# Reshaping a nanobody against an archaeal AsnC/Lrp protein

The target was an archaeal transcription regulator AsnC/Lrp ligand binding domain-containing protein.

Target sequence: MPTAYFLLNVAINHEVEVIDKVKQILTQQQSIDFEIQGVYGVYDIIIKITADSDDNIRHLALDKIKSIINIQSAITMMVNDN

Starting nanobody, numbered sequentially along its chain: QVQLVESGGGSVQAGGSLRLSCVASGDVDSIGTVGWFRQAPGKEREGVAALFLYSGSTYYADSVKGRFTVSLDNAKNTVYLQMNSLKPEDTALYYCAAEDKYYYSSRGGKGYEYWGQGTQVTVSA

Here is the predicted structure of the unmutated complex.
């Protein structure tokens, strides 16, 4: 199944808020497994998503996650699974 | 460290109701999610409900939607699971569990660091 990592930077002191909103959005999606981790470094939050298709990852998760207030930037990395 | 203690299990007839309690103590400010899980004999443990503490939002498994309600009493550091319209297939050992506010996994149980001892719920036909 397709897997992607989302790398987020968020407004300072909004990490827990953004993590909580990602939980709300993704738990309502069908046929998705996900894992969220707050981190230190260049990014603030890493999200791993496994879904039934690349289009599902791109359309549902990206469009919904990018709309969360206090996300300052987001990068998507698709798993290279030869 | 976080400690969790469940109570409120018991035996009821089908159609009945029970309320489970999960009292948290210790470093409760580190908790981001409280989940309820159950395990029936011969089956894998499954998640039934979760409470996302920052927003107060809830999640329910399809098998319990409309029958189970999770709630929080912040003053008592207690999470409740109200179980209505109970069915024999709800018979299981019920656990509460807590997950750190900087982590979450959709795979039931993964990442839940603290677990209660379990309380038995038995629903007879």

Every structure and binding outcome here was predicted by computation, and none was measured.

## The binder's CDR2 and CDR3 loops

With the starting nanobody as the working design, the first step, G108N, kept predicted affinity at about baseline. Neither glycine nor asparagine at this CDR3 position held a steady contact with the target. Elsewhere, binder E99 gained a salt bridge to target K23 while binder Y102 and Y104 lost some contacts. The replacement was not kept.

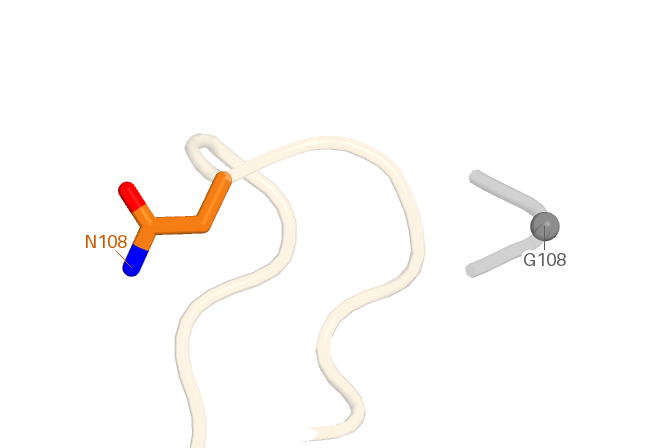
G108N, with the old binder overlaid on the new pose, the old residue gray and the new one orange; target residues, blue in close-ups, are too distant to appear. Throughout, dashed lines are the polar contacts of just the one model drawn; a bond that most other predictions lack is treated as absent in the text.

For predicted binding, Y54F/K101P/Y103R was very harmful. Binder Y54 had rested against V16, E17 and D20 on the target helix, K101 against target V16, and Y103 against E35 and Q37 on the target strand. The variant could not be placed reliably. Proline may have strained CDR3, but this step did not isolate it.

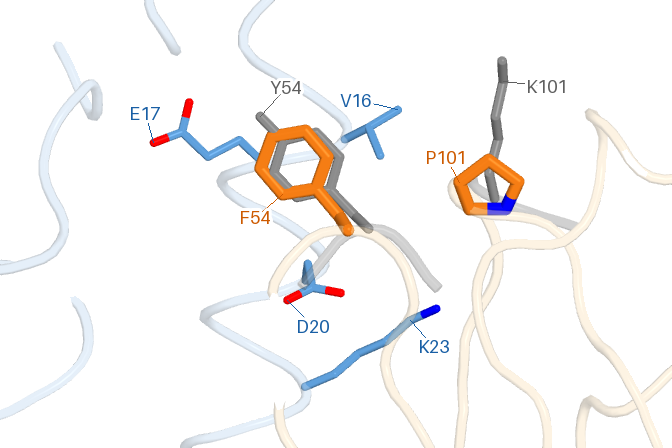
Y54F and K101P, with target V16, E17, D20 and K23.

The K101P/Y103R/E113A variant, built from the same working design, was predicted to be the weaker binder. Binder E113 had no steady target contact to lose, whereas Y103 had hydrogen-bonded to target E35. Again no dependable complex emerged, which casts suspicion on the shared K101P/Y103R pair without separating the two.

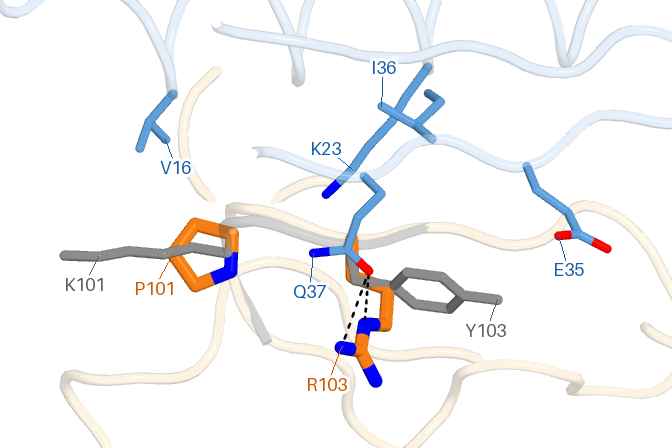
Y103R and K101P, with target V16, K23, E35, I36 and Q37.

The F52W variant's computed affinity sank below that of the working design. In CDR2, phenylalanine had lain across target K23, Q24 and T27. Tryptophan kept only K23, and binder S57 lost its hold on target Q24. The larger ring probably fitted this part of the helix poorly, and F52 stayed.

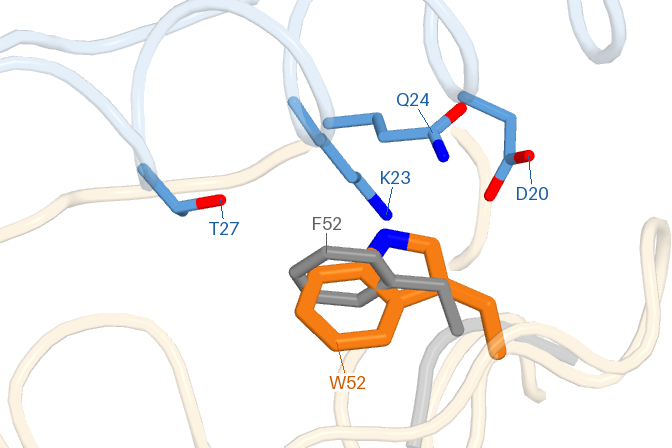
F52W, with target D20, K23, Q24 and T27.

Next came Y54F/Y59I/D100S, which raised predicted affinity and became the working design. Binder F54 gave up target V16 but stayed against E17 and D20, adding a hydrogen bond from its backbone to D20. Binder I59 touched target T27 as the tyrosine had, and position 100 had no steady contact before or after. The new bond may have helped, but no single replacement can take the credit.

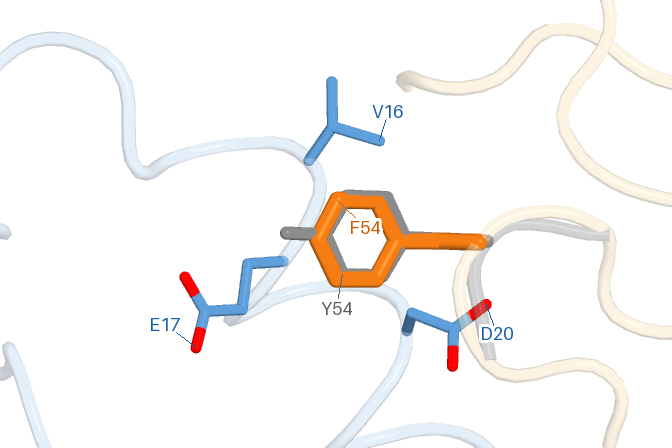
Y54F, with target V16, E17 and D20.

## The aromatic residues facing helix and strand

Set against this new working design, F54Y/Y103R was predicted to bind far more weakly. Binder Y54 recovered target V16 and kept the backbone bond to D20. Binder R103 still met target Q37 but lost the tyrosine's hydrogen bond and packing with E35, and its neighbours Y102 and Y104 also shed contacts. Arginine formed no salt bridge with that glutamate, a reminder that opposite charges also need suitable geometry.

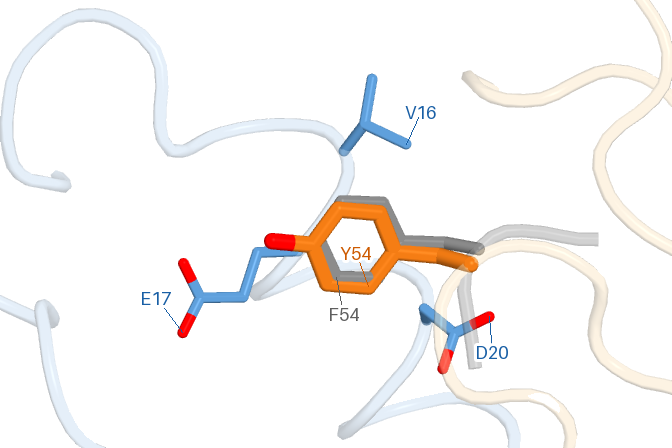
F54Y, with target V16, E17 and D20.

With the working design as the baseline, L53Y/Y102F sharply lowered predicted affinity. Binder L53 had only grazed target D20, while Y102 had nestled against target V16 and G38 and made backbone hydrogen bonds to Q37 and G38. Without a trustworthy model of the complex, added bulk at 53 and the missing hydroxyl at 102 both remained possible causes.

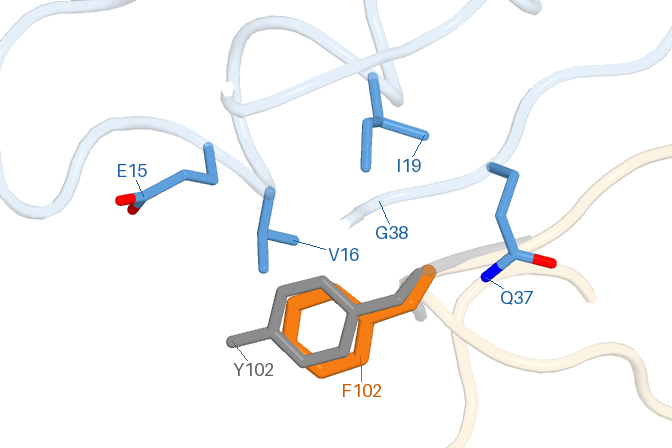
Y102F, with target E15, V16, I19, Q37 and G38.

For modelled binding, Y104F alone was very damaging. This CDR3 tyrosine had spanned target K23 and T27 on the helix and F34 and I36 on the strand. Phenylalanine kept the backbone bond to I36, but its side chain lost T27 and I36. Only a hydroxyl had been removed, so that group probably helped seat the ring between helix and strand.

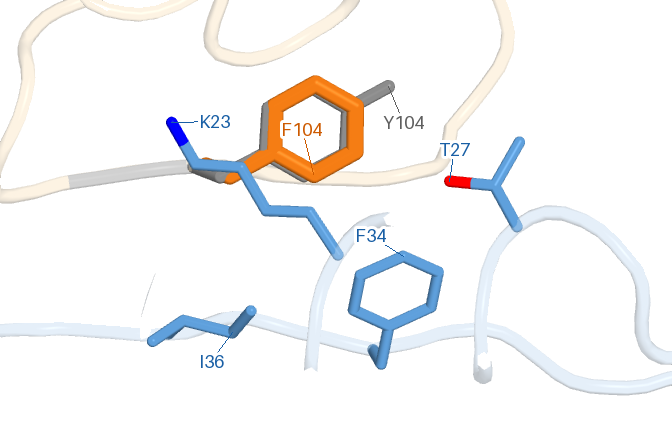
Y104F, with target K23, T27, F34 and I36.

Built from the working design, F54Y/I59Y/Y103R was predicted to be much the weaker binder. The restored CDR2 tyrosines made their familiar helix contacts, but binder R103 left target E35 and Q37 and merely brushed K23 and I36. Hydrogen bonds from binder S55 to target Q24 and from binder Y102 to target Q37 also disappeared. Gains elsewhere, including a salt bridge from binder E99 to target K23, apparently did not compensate.

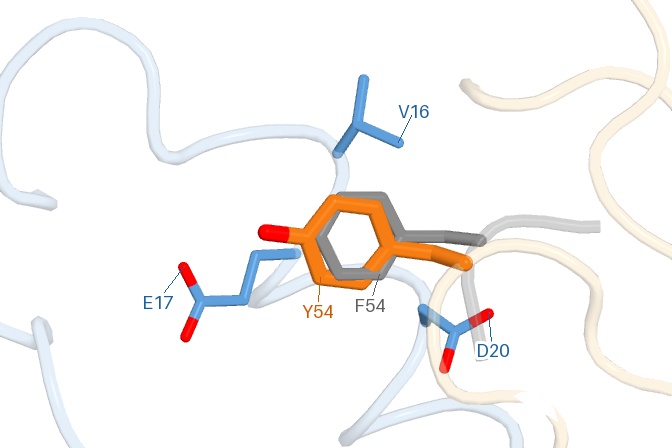
F54Y, alongside target V16, E17 and D20.

The expected affinity of K101Y/Y104W fell far below that of the working design. Binder K101 had leaned on target V16, and Y104 had sat between helix and strand. The variant had no reliable placement, so crowding by the bulkier rings is only a guess. The working design remained Y54F/Y59I/D100S.

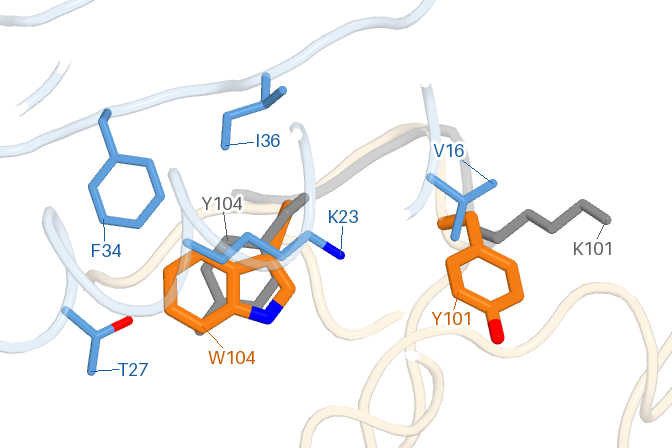
Y104W and K101Y, with target V16, K23, T27, F34 and I36.

## CDR2 along the target helix

The next step, S57W, raised predicted affinity and was carried forward. Serine had touched and hydrogen-bonded to target Q24, whereas tryptophan lay against both Q24 and Q28, a helical turn apart. Covering these glutamines with a broad ring seems to have outweighed losing both the serine's hydrogen bond and the backbone bond from binder F54 to target D20.

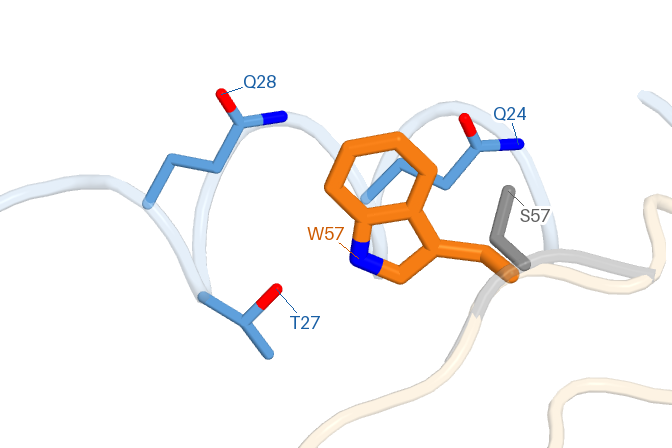
S57W, with target Q24, T27 and Q28.

Compared with the working design, now carrying W57, F54G was modelled to bind much more weakly. The phenyl ring had covered target E17 and D20, and glycine scarcely reached D20. Binder S55 gained a backbone bond to that aspartate, but this probably could not offset the lost surface and a more flexible loop.

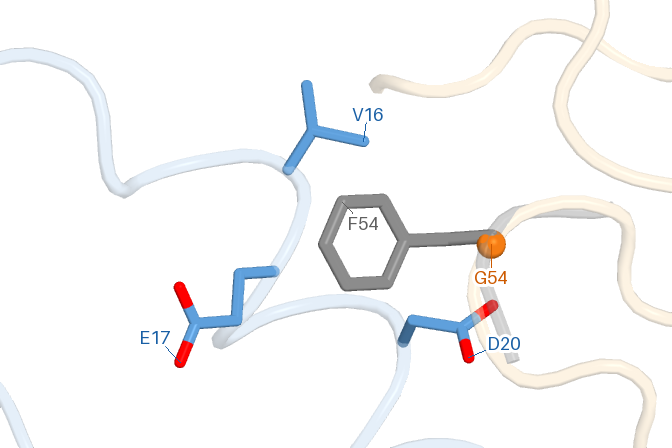
F54G, with target V16, E17 and D20.

## CDR3 along the target strand

Against the same baseline, Y104V/R107K lowered computed affinity. Binder V104 retained target K23 and I36, including the backbone bond, but no longer reached T27 or F34. Binder K107 settled against target D33, which arginine had only skimmed, while binder K110 lost its salt bridge to target E35. Losing the ring is a plausible cause, though it was not tested alone.

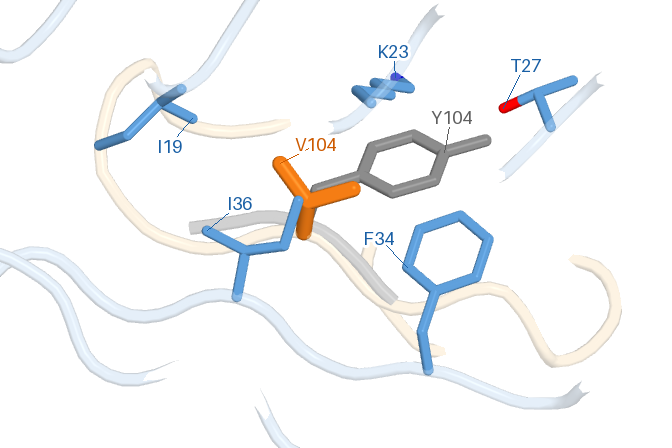
Y104V, with target I19, K23, T27, F34 and I36.

For predicted binding, F54L/Y103L/S106L was severely harmful. It removed the binder's rings facing target E17 and D20 and target E35 and Q37, along with a serine that had hydrogen-bonded to target D33 and the backbone of F34. Leucine's side chain cannot make such bonds, but the model was too uncertain to show which loss mattered.

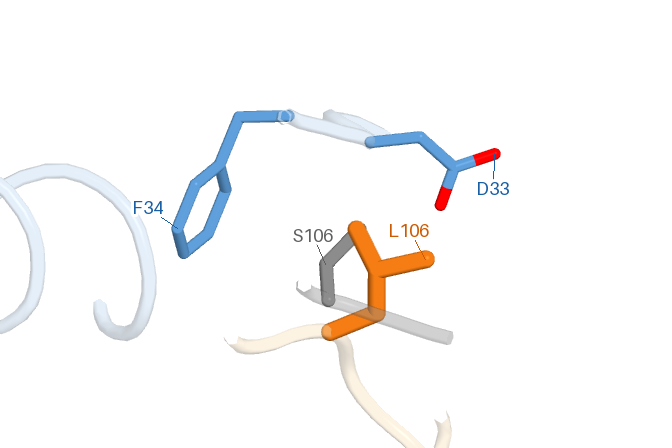
S106L, with target D33 and F34.

The Y102I variant of the working design came out as a far weaker binder in the prediction. Isoleucine preserved the backbone pairing with target G38 but lost the packing against V16 and G38 and the bond to Q37. Binder I59 also slipped off target T27. Backbone pairing alone was apparently insufficient without the flat ring.

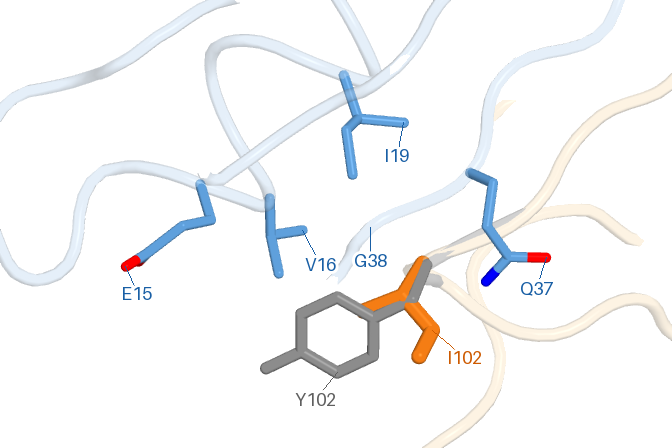
Y102I, with target E15, V16, I19, Q37 and G38.

The modelled affinity of S105Q dropped far below that of the working design. Serine and glutamine alike made only glancing contact with target F34 and E35. Binder K110 lost its salt bridge to target E35 while binder R107 gained contact with target D33, but these shifts do not readily explain so large a drop.

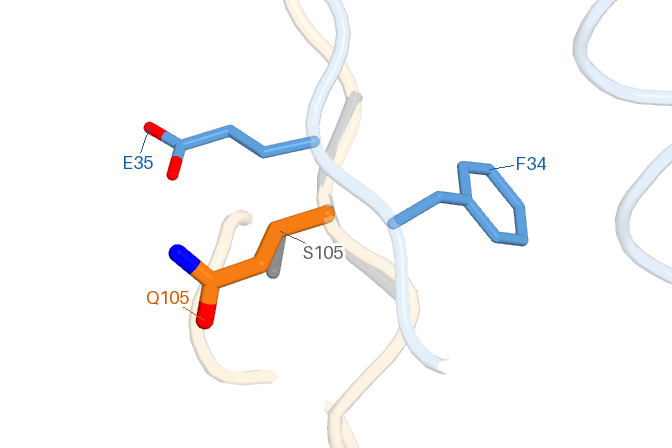
S105Q, with target F34 and E35.

Then came F54Y/Y102N/Y104W, for which predicted affinity was greatly lowered. Besides altering the ring facing target E17 and D20, it replaced both binder tyrosines whose backbones paired with target G38 and I36. No convincing bound arrangement was found, though the result agreed with the losses from single replacements at 102 and 104.

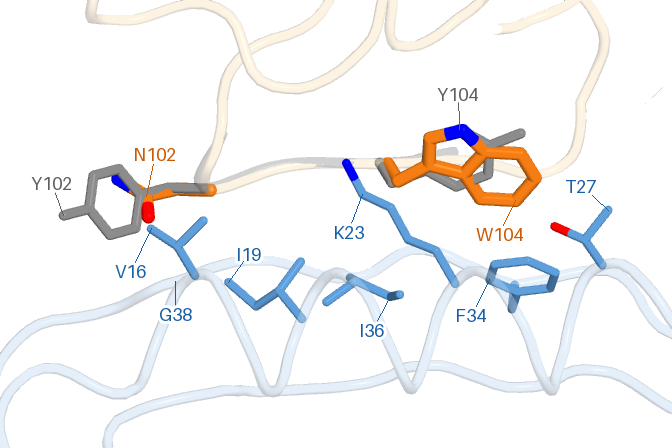
Y104W and Y102N, with target V16, I19, K23, T27, F34, I36 and G38.

Set against the working design, Y103R/R107K was predicted to bind more tightly, and both replacements were kept. Binder K107 lay against target D33 and formed a salt bridge that arginine had not made. Binder R103 gave up target E35 and only brushed I36 and Q37, while binder Y102 lost some strand contacts. The salt bridge is a tempting explanation, but neither replacement was tried alone, and each had appeared in losing combinations.

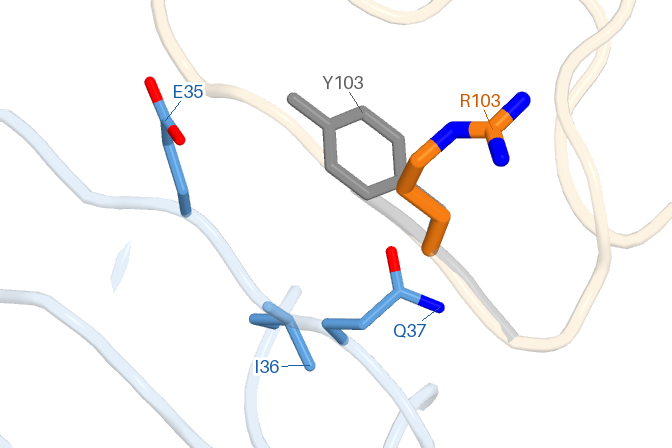
Y103R, with target E35, I36 and Q37.

## The whole interface

The best design combined Y54F/S57W/Y59I/D100S/Y103R/R107K. Its complex was modelled with confidence, and it was predicted to bind far better than the starting nanobody.

Final sequence: QVQLVESGGGSVQAGGSLRLSCVASGDVDSIGTVGWFRQAPGKEREGVAALFLFSGWTIYADSVKGRFTVSLDNAKNTVYLQMNSLKPEDTALYYCAAESKYRYSSKGGKGYEYWGQGTQVTVSA

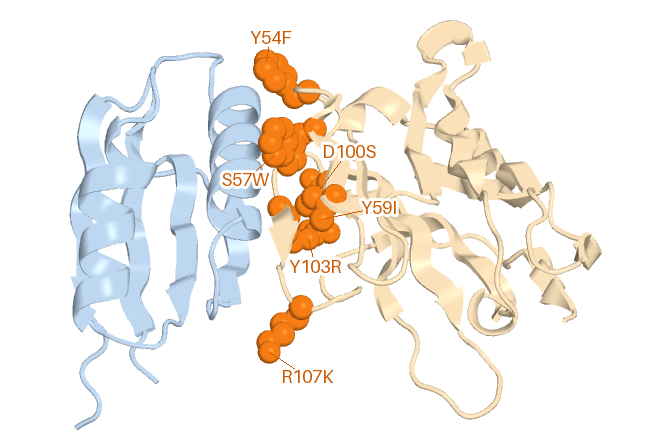
The final complex, with the target pale blue, the binder pale orange and side chains that differ from the start as orange spheres.

Along the target helix, the predictions favored aromatic side chains sized to their sites: binder F52 against target K23 and Q24, F54 over V16, E17 and D20, and W57 across Q24 and Q28. Binder I59 added a hydrophobic contact with target T27, while the binder's small polar T33 and S55 supplied hydrogen bonds. Enlarging residue 52 or stripping the side chain from 54 was disfavored.

Along the strand, they favored a CDR3 whose backbone paired with target G38, I36 and F34 through binder Y102, Y104 and S106, with lysines at 107 and 110 meeting the target's acidic D33 and E35. Arginine at binder position 103 depended on context and was favored only in the design that also carried W57 and K107. Above all, the predictions favored keeping tyrosine at 102 and 104, including the hydroxyl of Y104, and a small serine at 105. Proline at 101 and leucine at 106 also looked worth avoiding, although both were tried only in combinations.